# Substitutions in a minibinder against a metal-dependent transcriptional regulator

The target is a metal-dependent transcriptional regulator from Eubacteriales, possibly a single domain of it.

Target sequence: MISKSQEEYLKTMYVLKIKNGEIRVTDIAESLNISKPSVTKAINNLKGLDLVNNKTYGKIELTDKGSDIAKKVLEAYDISYVFLKDVLGLDEEKARKEAEKLKLTMEDYTLNSLAKYVHKVLNLNELNCNYDIAQERCRTCKRRVND

Starting binder: GLSEEEKLALVEKIAEEILDEAWDDFMFYMFYIKDNPEDGEADPEEIAKLKAEYDYYYALIEAKVAENGLTAQDLENFFASLQ

The predicted pose of the binder on its target:
């Protein structure tokens, strides 16, 4: 459907919106260490997929669909990180590095299963991510699973 | 001369250097306002400012492109490549 590179763009945009209050090509290019022309082309492709728009006051915006994908990537990272760090006992730097690799590899079903396992092993009151096992979604994004 | 790929790379370098921090506003005007002015819901004064800045930077880029022995078509080809 969309590439892993496109998912990373969407996640970066979501983070920049929270961090800076706006999404700029210049900031995306700096964050991903790539050229502004490359980012511009990627944004135009994402606009064609209805994941991004920028018709309002020159501001790049995630659509609801684009935001949902971005939140999913962040949730996958959070669950992966907690598993590696707190269940497997990796040091923080290694856990962050490996979670970046794992976040884009899991289907929703697998991610939910992993989240359930992590909650079971670590006691629900000690989990540091926003994932809600009862809703099978991140509390922050309220992502729908098994809809 | 230069291949089409080499021409695109040179125009890209020129555009990036000249636009710098103006990149976002320039590309927004070019792709989303210039040919569809009624799609913008922005203040007319803001649109006029974007147009003035666009015209200014476009002229600078055109001049630099010409200084490097490239044509207006080479510049148009670069902008088309971003779509």
């Amino acid at each position: 459907m969309i590439s892993k590179s496109q998912e990373e763009y969407l996640k970066t945009m979501y983070v920049l919106k929270i961090k800076n209050g706006e999404i700029r090509v210049t900031d995306i290019a700096e964050s991903l260490n790539i050229s502004k022309p490359s980012v511009t082309k990627a944004i135009n492709n994402l606009k064609g997929l209805d994941l991004v728009n920028n018709k309002t006051y020159g501001k790049i915006e995630l659509t609801d669909k684009g935001s949902d994908i971005a939140k999913k990537v962040l949730e996958a990272y959070d669950i992966s990180y907690v598993f590696l760090k707190d269940v497997l006992g990796l040091d923080e730097e290694k856990a962050r590095k490996e979670a970046e690799k794992l976040k884009l590899t899991m289907e929703d079903y697998t991610l939910n299963s992993l989240a359930k396992y992590v909650h079971k092993v670590l006691n629900l009151n000690e989990l540091n991510c926003n994932y809600d096992i009862a809703q099978e979604r991140c509390r922050t994004c309220k992502r729908r699973v098994n809809d | 001369g230069l291949s089409e790929e080499e021409k695109l790379a040179l125009v890209e370098k020129i555009a990036e250097e000249i636009l710098d921090e103006a990149w976002d506003d320039f590309m927004f005007y070019m792709f989303y306002i210039k040919d569809n002015p009624e799609d913008g819901e922005a203040d007319p004064e803001e649109i006029a400012k974007l147009k003035a800045e666009y015209d200014y930077y476009y002229a600078l880029i055109e001049a630099k492109v010409a200084e490097n022995g490239l044509t207006a078509q080479d510049l148009e080809n670069f902008f088309a490549s971003l779509q």

All structures are computed, and each outcome reflects how a structure prediction model scores the variant's interface, with nothing measured.

## Round 1: D25->T + Y32->R + D39->A

In binder helix 2, Y32 hydrogen-bonds to target N44 and rests against K47 and N54, while D25 has no stable contact. Binder loop residue D39 grazes target K55.

The variant is inferior by the score, and the starting design remains the parent. No reliable pose emerges. Losing the tyrosine's contacts may contribute, but that substitution is not isolated.

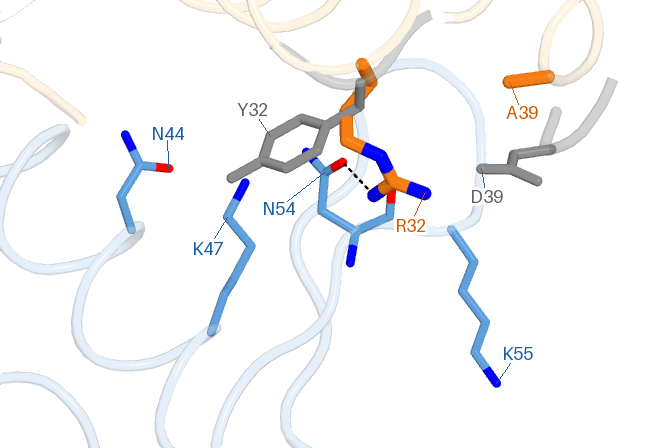
Y32->R + D39->A near target N44, K47, N54 and K55, with old side chains gray, new ones orange and target residues blue. Each close-up shows one of several predicted models, with close polar atoms joined by dashes; the description keeps to bonds found in a majority of the models.

## Round 2: G40->V + E46->W

Loop residue G40 brushes target K55, and E46 in helix 3 makes no consistent contact.

By the score, this pair is superior and becomes the parent. W46 packs against target Y57, while V40 remains peripheral. Binder M27 reaches target T40, and binder E41 hydrogen-bonds to target K55 and T56, although some polar links to target K36 and T26 disappear. Aromatic packing by the tryptophan plausibly helps, and valine may stiffen the loop.

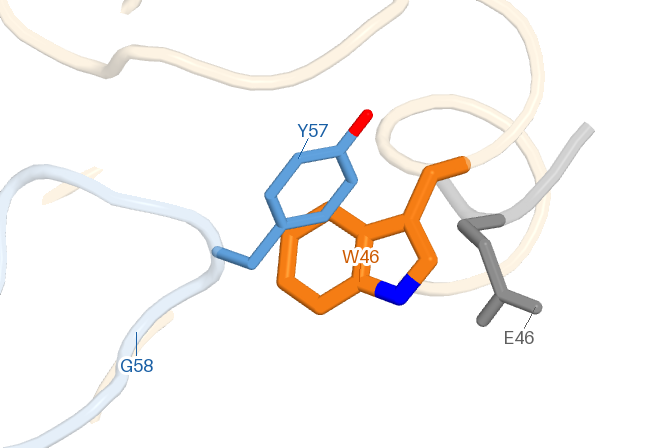
E46->W beside target Y57 and G58.

## Round 3: W23->L + A42->M + Q83->E

W23 in helix 2 lies against target V25, K36 and P37 and hydrogen-bonds to T40. Loop residue A42 touches target Y57, and terminal Q83 skims target K41, N44 and N45.

The result is far inferior by the score, with no dependable placement. Leucine has neither the indole's breadth nor its hydrogen-bond donor, a likely cost, though methionine could also crowd the loop.

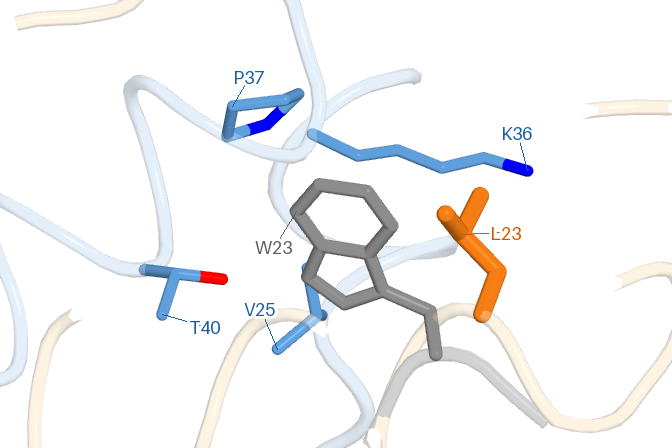
W23->L among target V25, K36, P37 and T40.

## Round 4: A42->L + W46->E + L60->K

A42 and W46 both contact target Y57; L60 in helix 3 has no regular target partner.

This combination scores as inferior to the parent. None of the new residues holds a contact, and binder M27 leaves target T40 while binder E16 gains target S35 and K36. Disrupting the packing around target Y57 probably lets the binder shift.

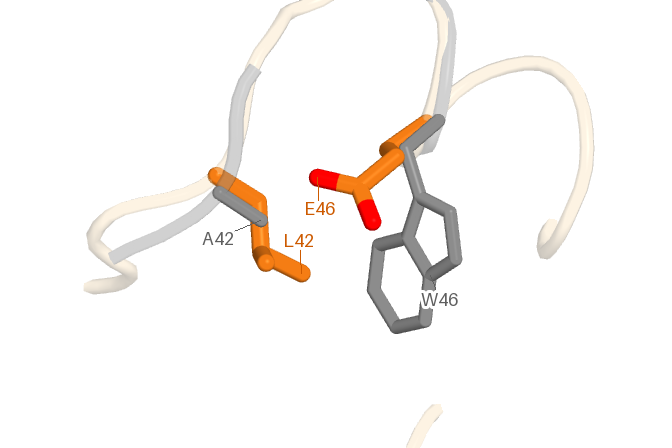
A42->L + W46->E, with the old binder laid onto the new pose and no target residue close enough to draw.

## Round 5: E41->D + D43->F + L82->V

In the loop, E41 makes backbone hydrogen bonds with target K55 and Y57 and also bonds to T56, while D43 bonds to target Y57. In helix 4, L82 covers target P37 and T40, its backbone bonding to N44.

The score marks the variant as far inferior. The loop's backbone bonds survive, but D41 loses target T56, F43 lacks the side-chain bond to target Y57, and V82 loses target N44. The shorter residues at 41 and 82 may fit less snugly.

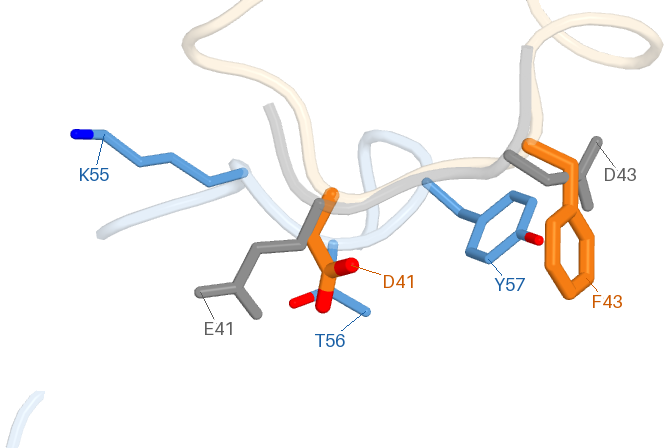
E41->D + D43->F alongside target K55, T56 and Y57.

## Round 6: E12->K + L82->K

E12 in helix 1 touches target P37, and L82 contacts target P37, T40 and N44.

The two lysines are far inferior by the score, and the pose becomes uncertain. A charge at 82 probably suits the proline's nonpolar ring poorly, and nearby target lysines may repel both substitutions.

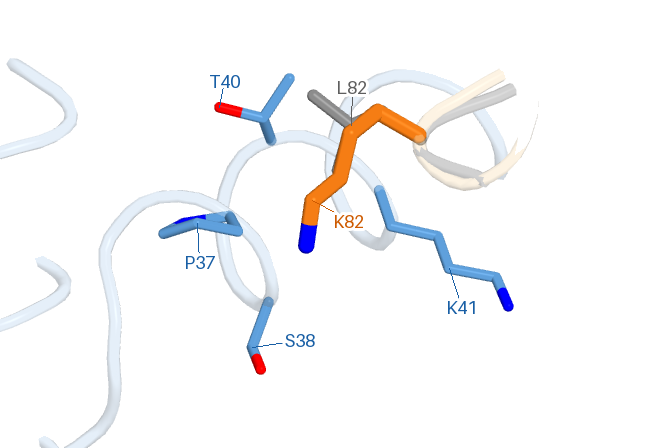
L82->K laid onto the parent's pose, with target P37, S38, T40 and K41.

## Round 7: E12->S + W46->E

In the parent, E12 meets target P37 and W46 meets target Y57.

This variant proves inferior by the score. S12 only grazes the proline. E46 still reaches target Y57, joined by binder D25 and L50, but A42 loses it. As in round 4, replacing the tryptophan accompanies rearranged packing, suggesting that its large ring organizes this patch.

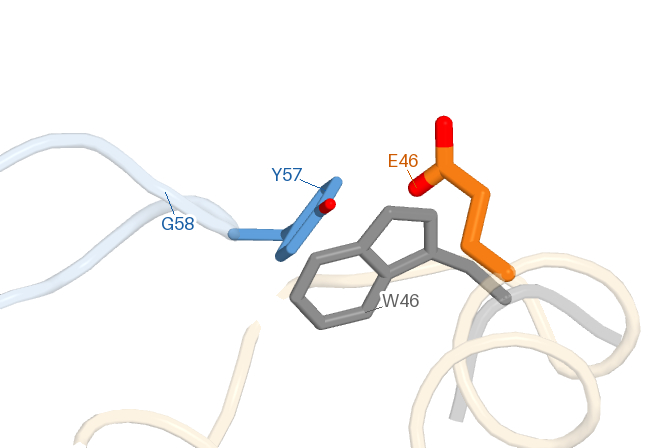
W46->E next to target Y57 and G58.

## Round 8: D20->Y + W23->V + F31->Y

The backbone of loop residue D20 bonds to target K36. In helix 2, W23 spans target V25, K36, P37 and T40, and F31 lightly touches target T40 and N44.

By the score the variant is far inferior, and it cannot be placed reliably. A smaller aliphatic residue at 23 is the feature shared with round 3, making loss of the indole the leading suspect.

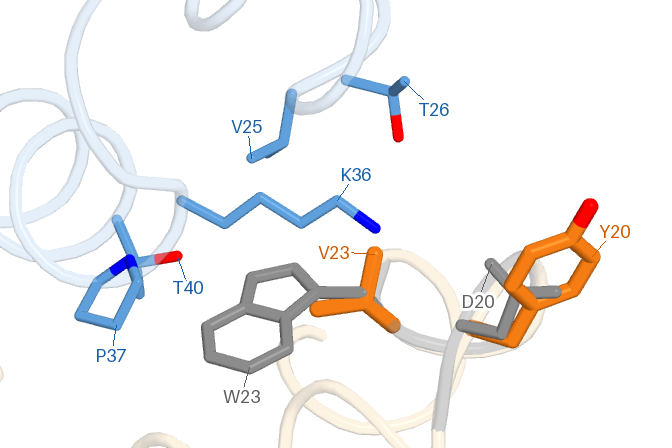
D20->Y + W23->V laid onto the parent's pose, with target V25, T26, K36, P37 and T40.

## Round 9: E12->S + E41->V + D43->T

E12 rests on target P37, E41 runs along target K55, T56 and Y57, and D43 both packs against and bonds to target Y57.

The trio is superior by the score and is carried forward. V41 and T43 keep their backbone hydrogen bonds while shedding the side-chain ones, V41 packs against target T56, and S12 merely skims target P37. These contacts do not explain the gain, but beta-branched valine and threonine may favor an extended backbone suited to pairing with the target loop.

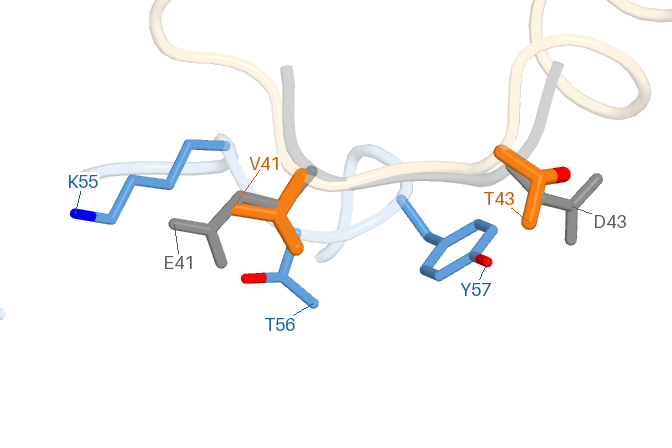
E41->V + D43->T along target K55, T56 and Y57.

## Round 10: F28->L + Q83->Y

F28 in helix 2 sits against target N54 and G58, while Q83 brushes target K41, N44 and N45.

The pair ranks as inferior by the score. L28 keeps only target G58, Y83 stays marginal, and binder E21 and D24 lose polar links to target R24. Leucine probably fills this space less well than a flat ring.

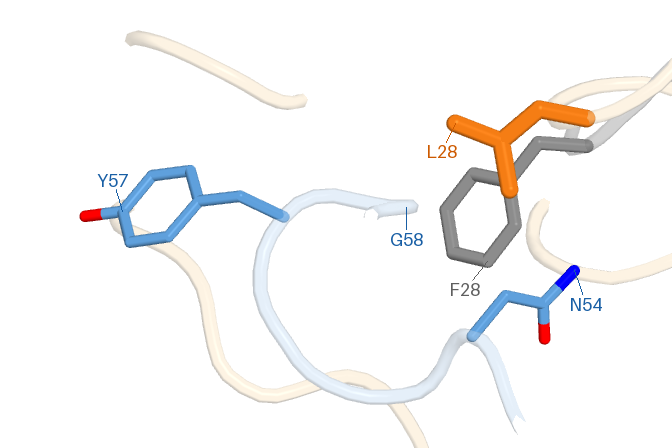
F28->L near target N54, Y57 and G58.

## Round 11: F31->D + V41->E

F31 grazes target T40 and N44. V41 pairs with the backbone of target K55 and Y57 and touches T56.

An inferior score follows. D31 only brushes target N54, E41 has no lasting contact, and binder M27, F28 and A42 lose packing. Because glutamate at 41 supported the backbone pairing in an earlier parent, the new charge at 31 is the likelier cause of the disruption.

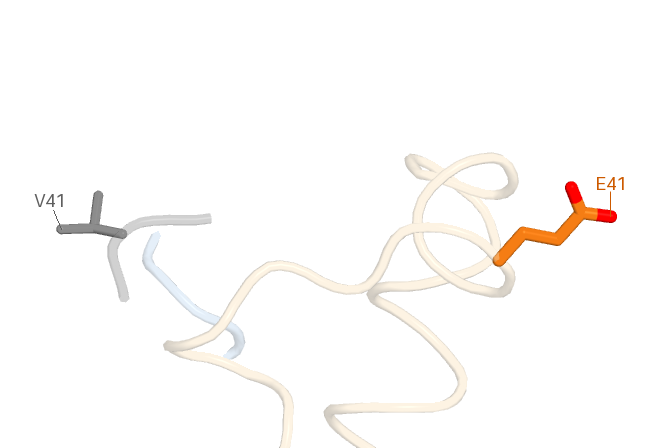
V41->E, with the old binder laid onto the new pose and no target residue near enough to show.

## Round 12: F31->R + A42->G

F31 lies at the edge of target T40 and N44, and A42 leans on target Y57.

The variant is far inferior by the score and has no trustworthy pose. Position 31 may tolerate neither charge, while glycine removes a packing methyl group and could loosen the loop.

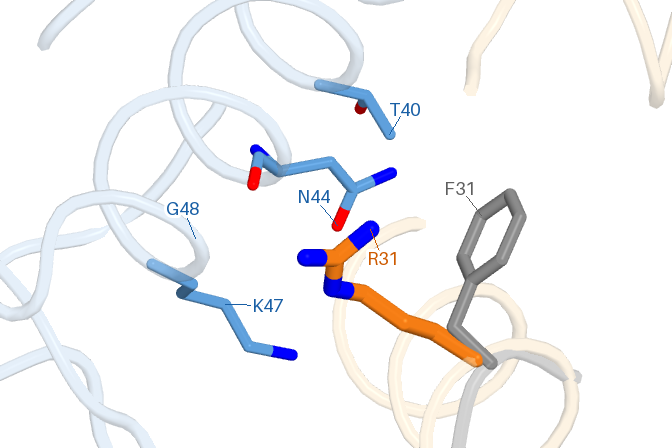
F31->R laid onto the parent's pose, with target T40, N44, K47 and G48.

## Round 13: D39->W + A42->W

Within the binder loop, D39 skims target K55 and A42 contacts target Y57.

Scoring puts this pair far below the parent. Both tryptophans pack against target K55, and W42 also meets Y57, but binder V41 and T43 lose their backbone hydrogen bonds to the target. The bulk seems to pry the loops apart, at a cost the added packing cannot repay.

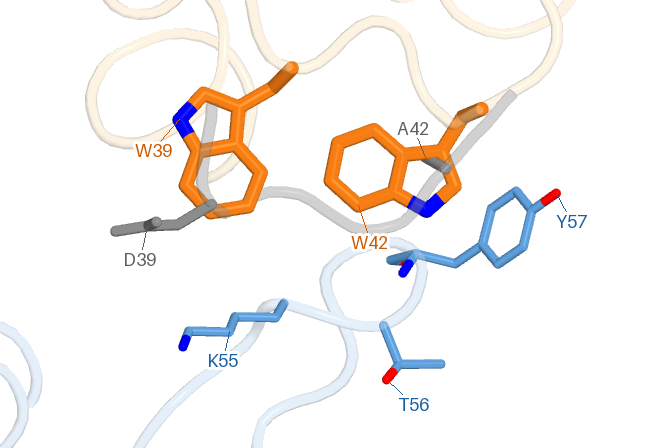
D39->W + A42->W beside target K55, T56 and Y57.

## Round 14: Y32->L + I33->V

In the current parent, neither of these helix 2 residues keeps a contact with the target.

The variant comes out superior by the score and becomes the parent. L32 packs against target K55 and binder F28 gains target Y57, while V33 makes no stable contact. Leucine may suit the lysine's hydrocarbon stem, although an indirect effect of valine cannot be excluded.

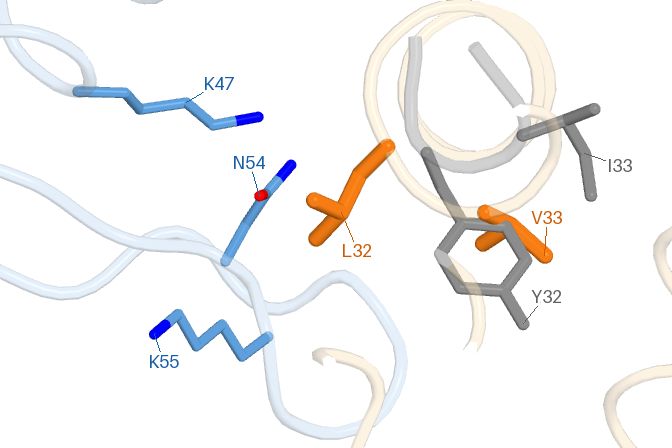
Y32->L + I33->V near target K47, N54 and K55.

## Round 15: F28->Y + D39->N

F28 now contacts target N54, Y57 and G58, and D39 brushes target K55.

The score is essentially unchanged, so the parent stays. Y28 retains the packing and adds a hydrogen bond to the backbone of target K55; N39 remains peripheral. The new bond may only offset the cost of stripping water from the hydroxyl.

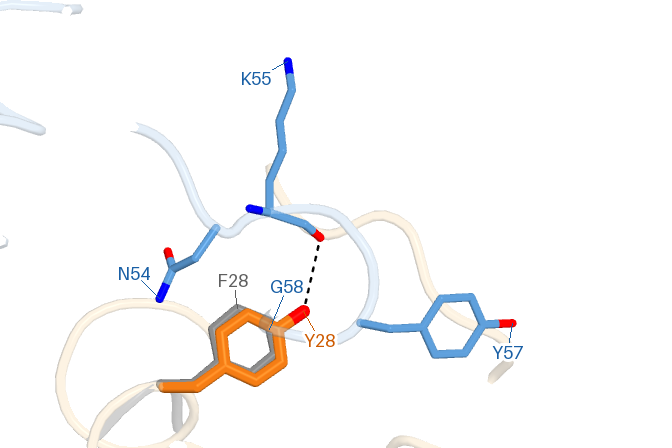
F28->Y with target N54, K55, Y57 and G58.

## Round 16: D24->F + Q83->Y

D24 in helix 2 touches target V25 and hydrogen-bonds to its backbone. Q83 grazes target K41, N44 and N45.

By the score, the pair is inferior. F24 contacts target V25, K36 and V39 without the bond, and Y83 stays marginal. Binder W23 loses target V25, and binder F78 loses target P37. The ring probably sacrifices a polar anchor and crowds the tryptophan.

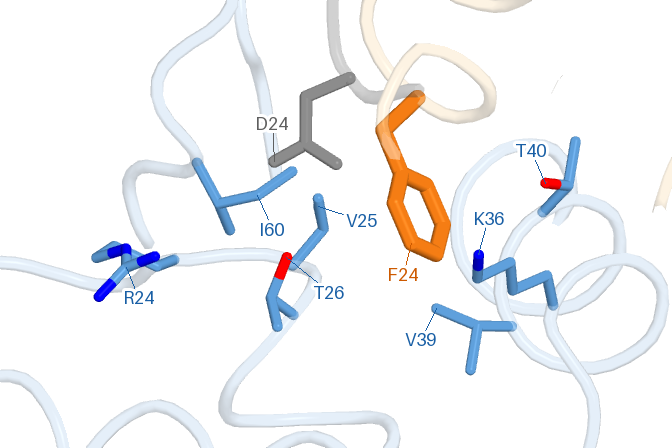
D24->F among target R24, V25, T26, K36, V39, T40 and I60.

## Round 17: D24->N + L82->A

D24 bonds to the backbone of target V25, while L82 engages target P37, T40 and N44.

This variant is far inferior by the score, with its placement unresolved. Neutral asparagine may accept the hydrogen bond less well, and alanine removes most of leucine's packing surface. Either could be responsible.

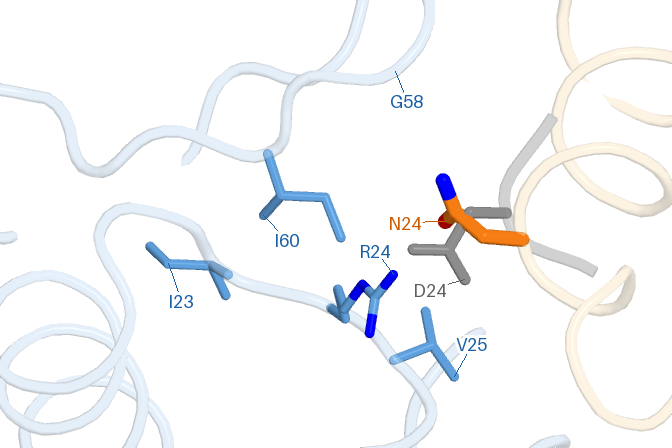
D24->N near target I23, R24, V25, G58 and I60.

## Round 18: E16->T + L82->M

E16 in helix 1 rests on target P37, which L82 also covers along with T40.

The variant scores about level with the parent and is not adopted. T16 only skims target K36 and P37, M82 preserves leucine's contacts, and binder F31 gains target T40. Methionine appears long and nonpolar enough to stand in.

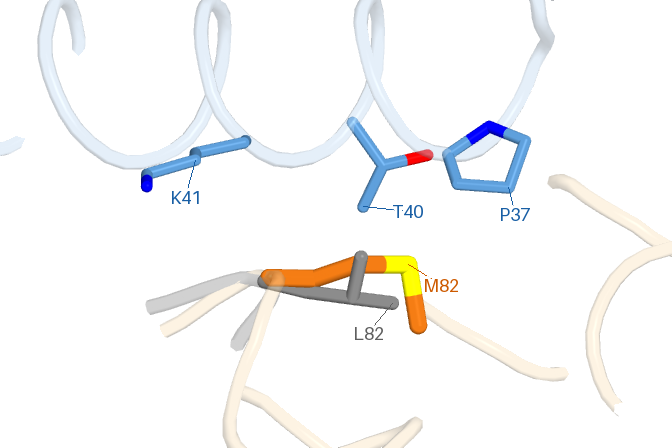
L82->M beside target P37, T40 and K41.

## Round 19: D39->T + L82->M

D39 lightly touches target K55, and L82 contacts target P37, T40 and N44.

Again the score is comparable, and the parent is retained. T39 stays peripheral, M82 keeps the same contacts, and binder F31 meets target T40. This supports the inference that position 82 accepts either long hydrophobic residue.

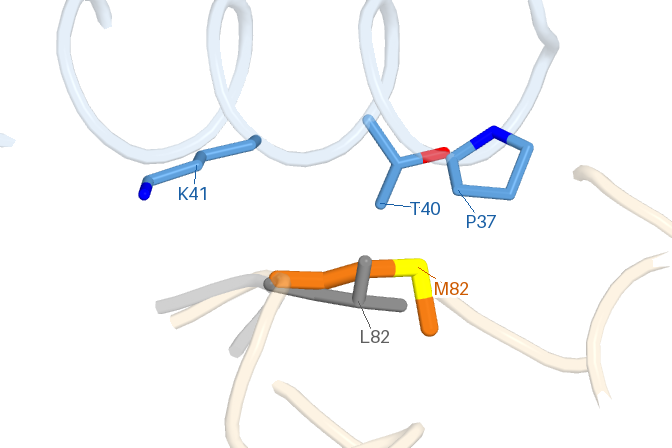
L82->M with target P37, T40 and K41.

## The resulting design

The best design is the round 14 variant, carrying E12->S + Y32->L + I33->V + G40->V + E41->V + D43->T + E46->W. It is far superior to the start by the score, and its interface is predicted with confidence.

Final binder: GLSEEEKLALVSKIAEEILDEAWDDFMFYMFLVKDNPEDVVATPEWIAKLKAEYDYYYALIEAKVAENGLTAQDLENFFASLQ

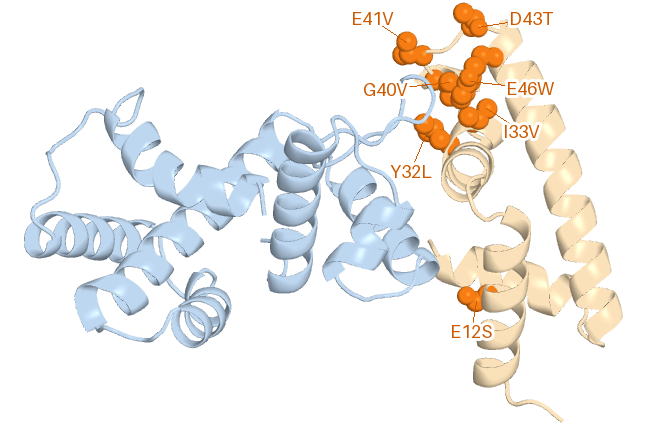
The whole final complex, with the target pale blue, the binder pale orange and side chains that differ from the start as orange spheres.

## What this target wants from a binder

Since the substitutions come in groups, individual preferences are inferences. Around target V25, K36, P37 and T40, the predictions favor tryptophan at binder position 23 for broad packing and a hydrogen bond, aspartate at 24 to meet the target backbone, and leucine or methionine at 82. Binder E16, D20, M27 and F78 complete this patch.

Along the target loop from N54 to G58, they favor an aromatic ring at binder position 28, leucine at 32 and tryptophan at 46. The binder loop does best with beta-branched residues at 41 and 43, hydrogen-bonding through their backbones on either side of A42. Binder F31 adds packing against target N44.

The predictions argue against shrinking W23 or L82, replacing D24, placing charge at 31, 46 or 82, and putting glycine or bulky residues at 42. Extra packing is unlikely to improve predicted binding when it displaces backbone hydrogen bonds.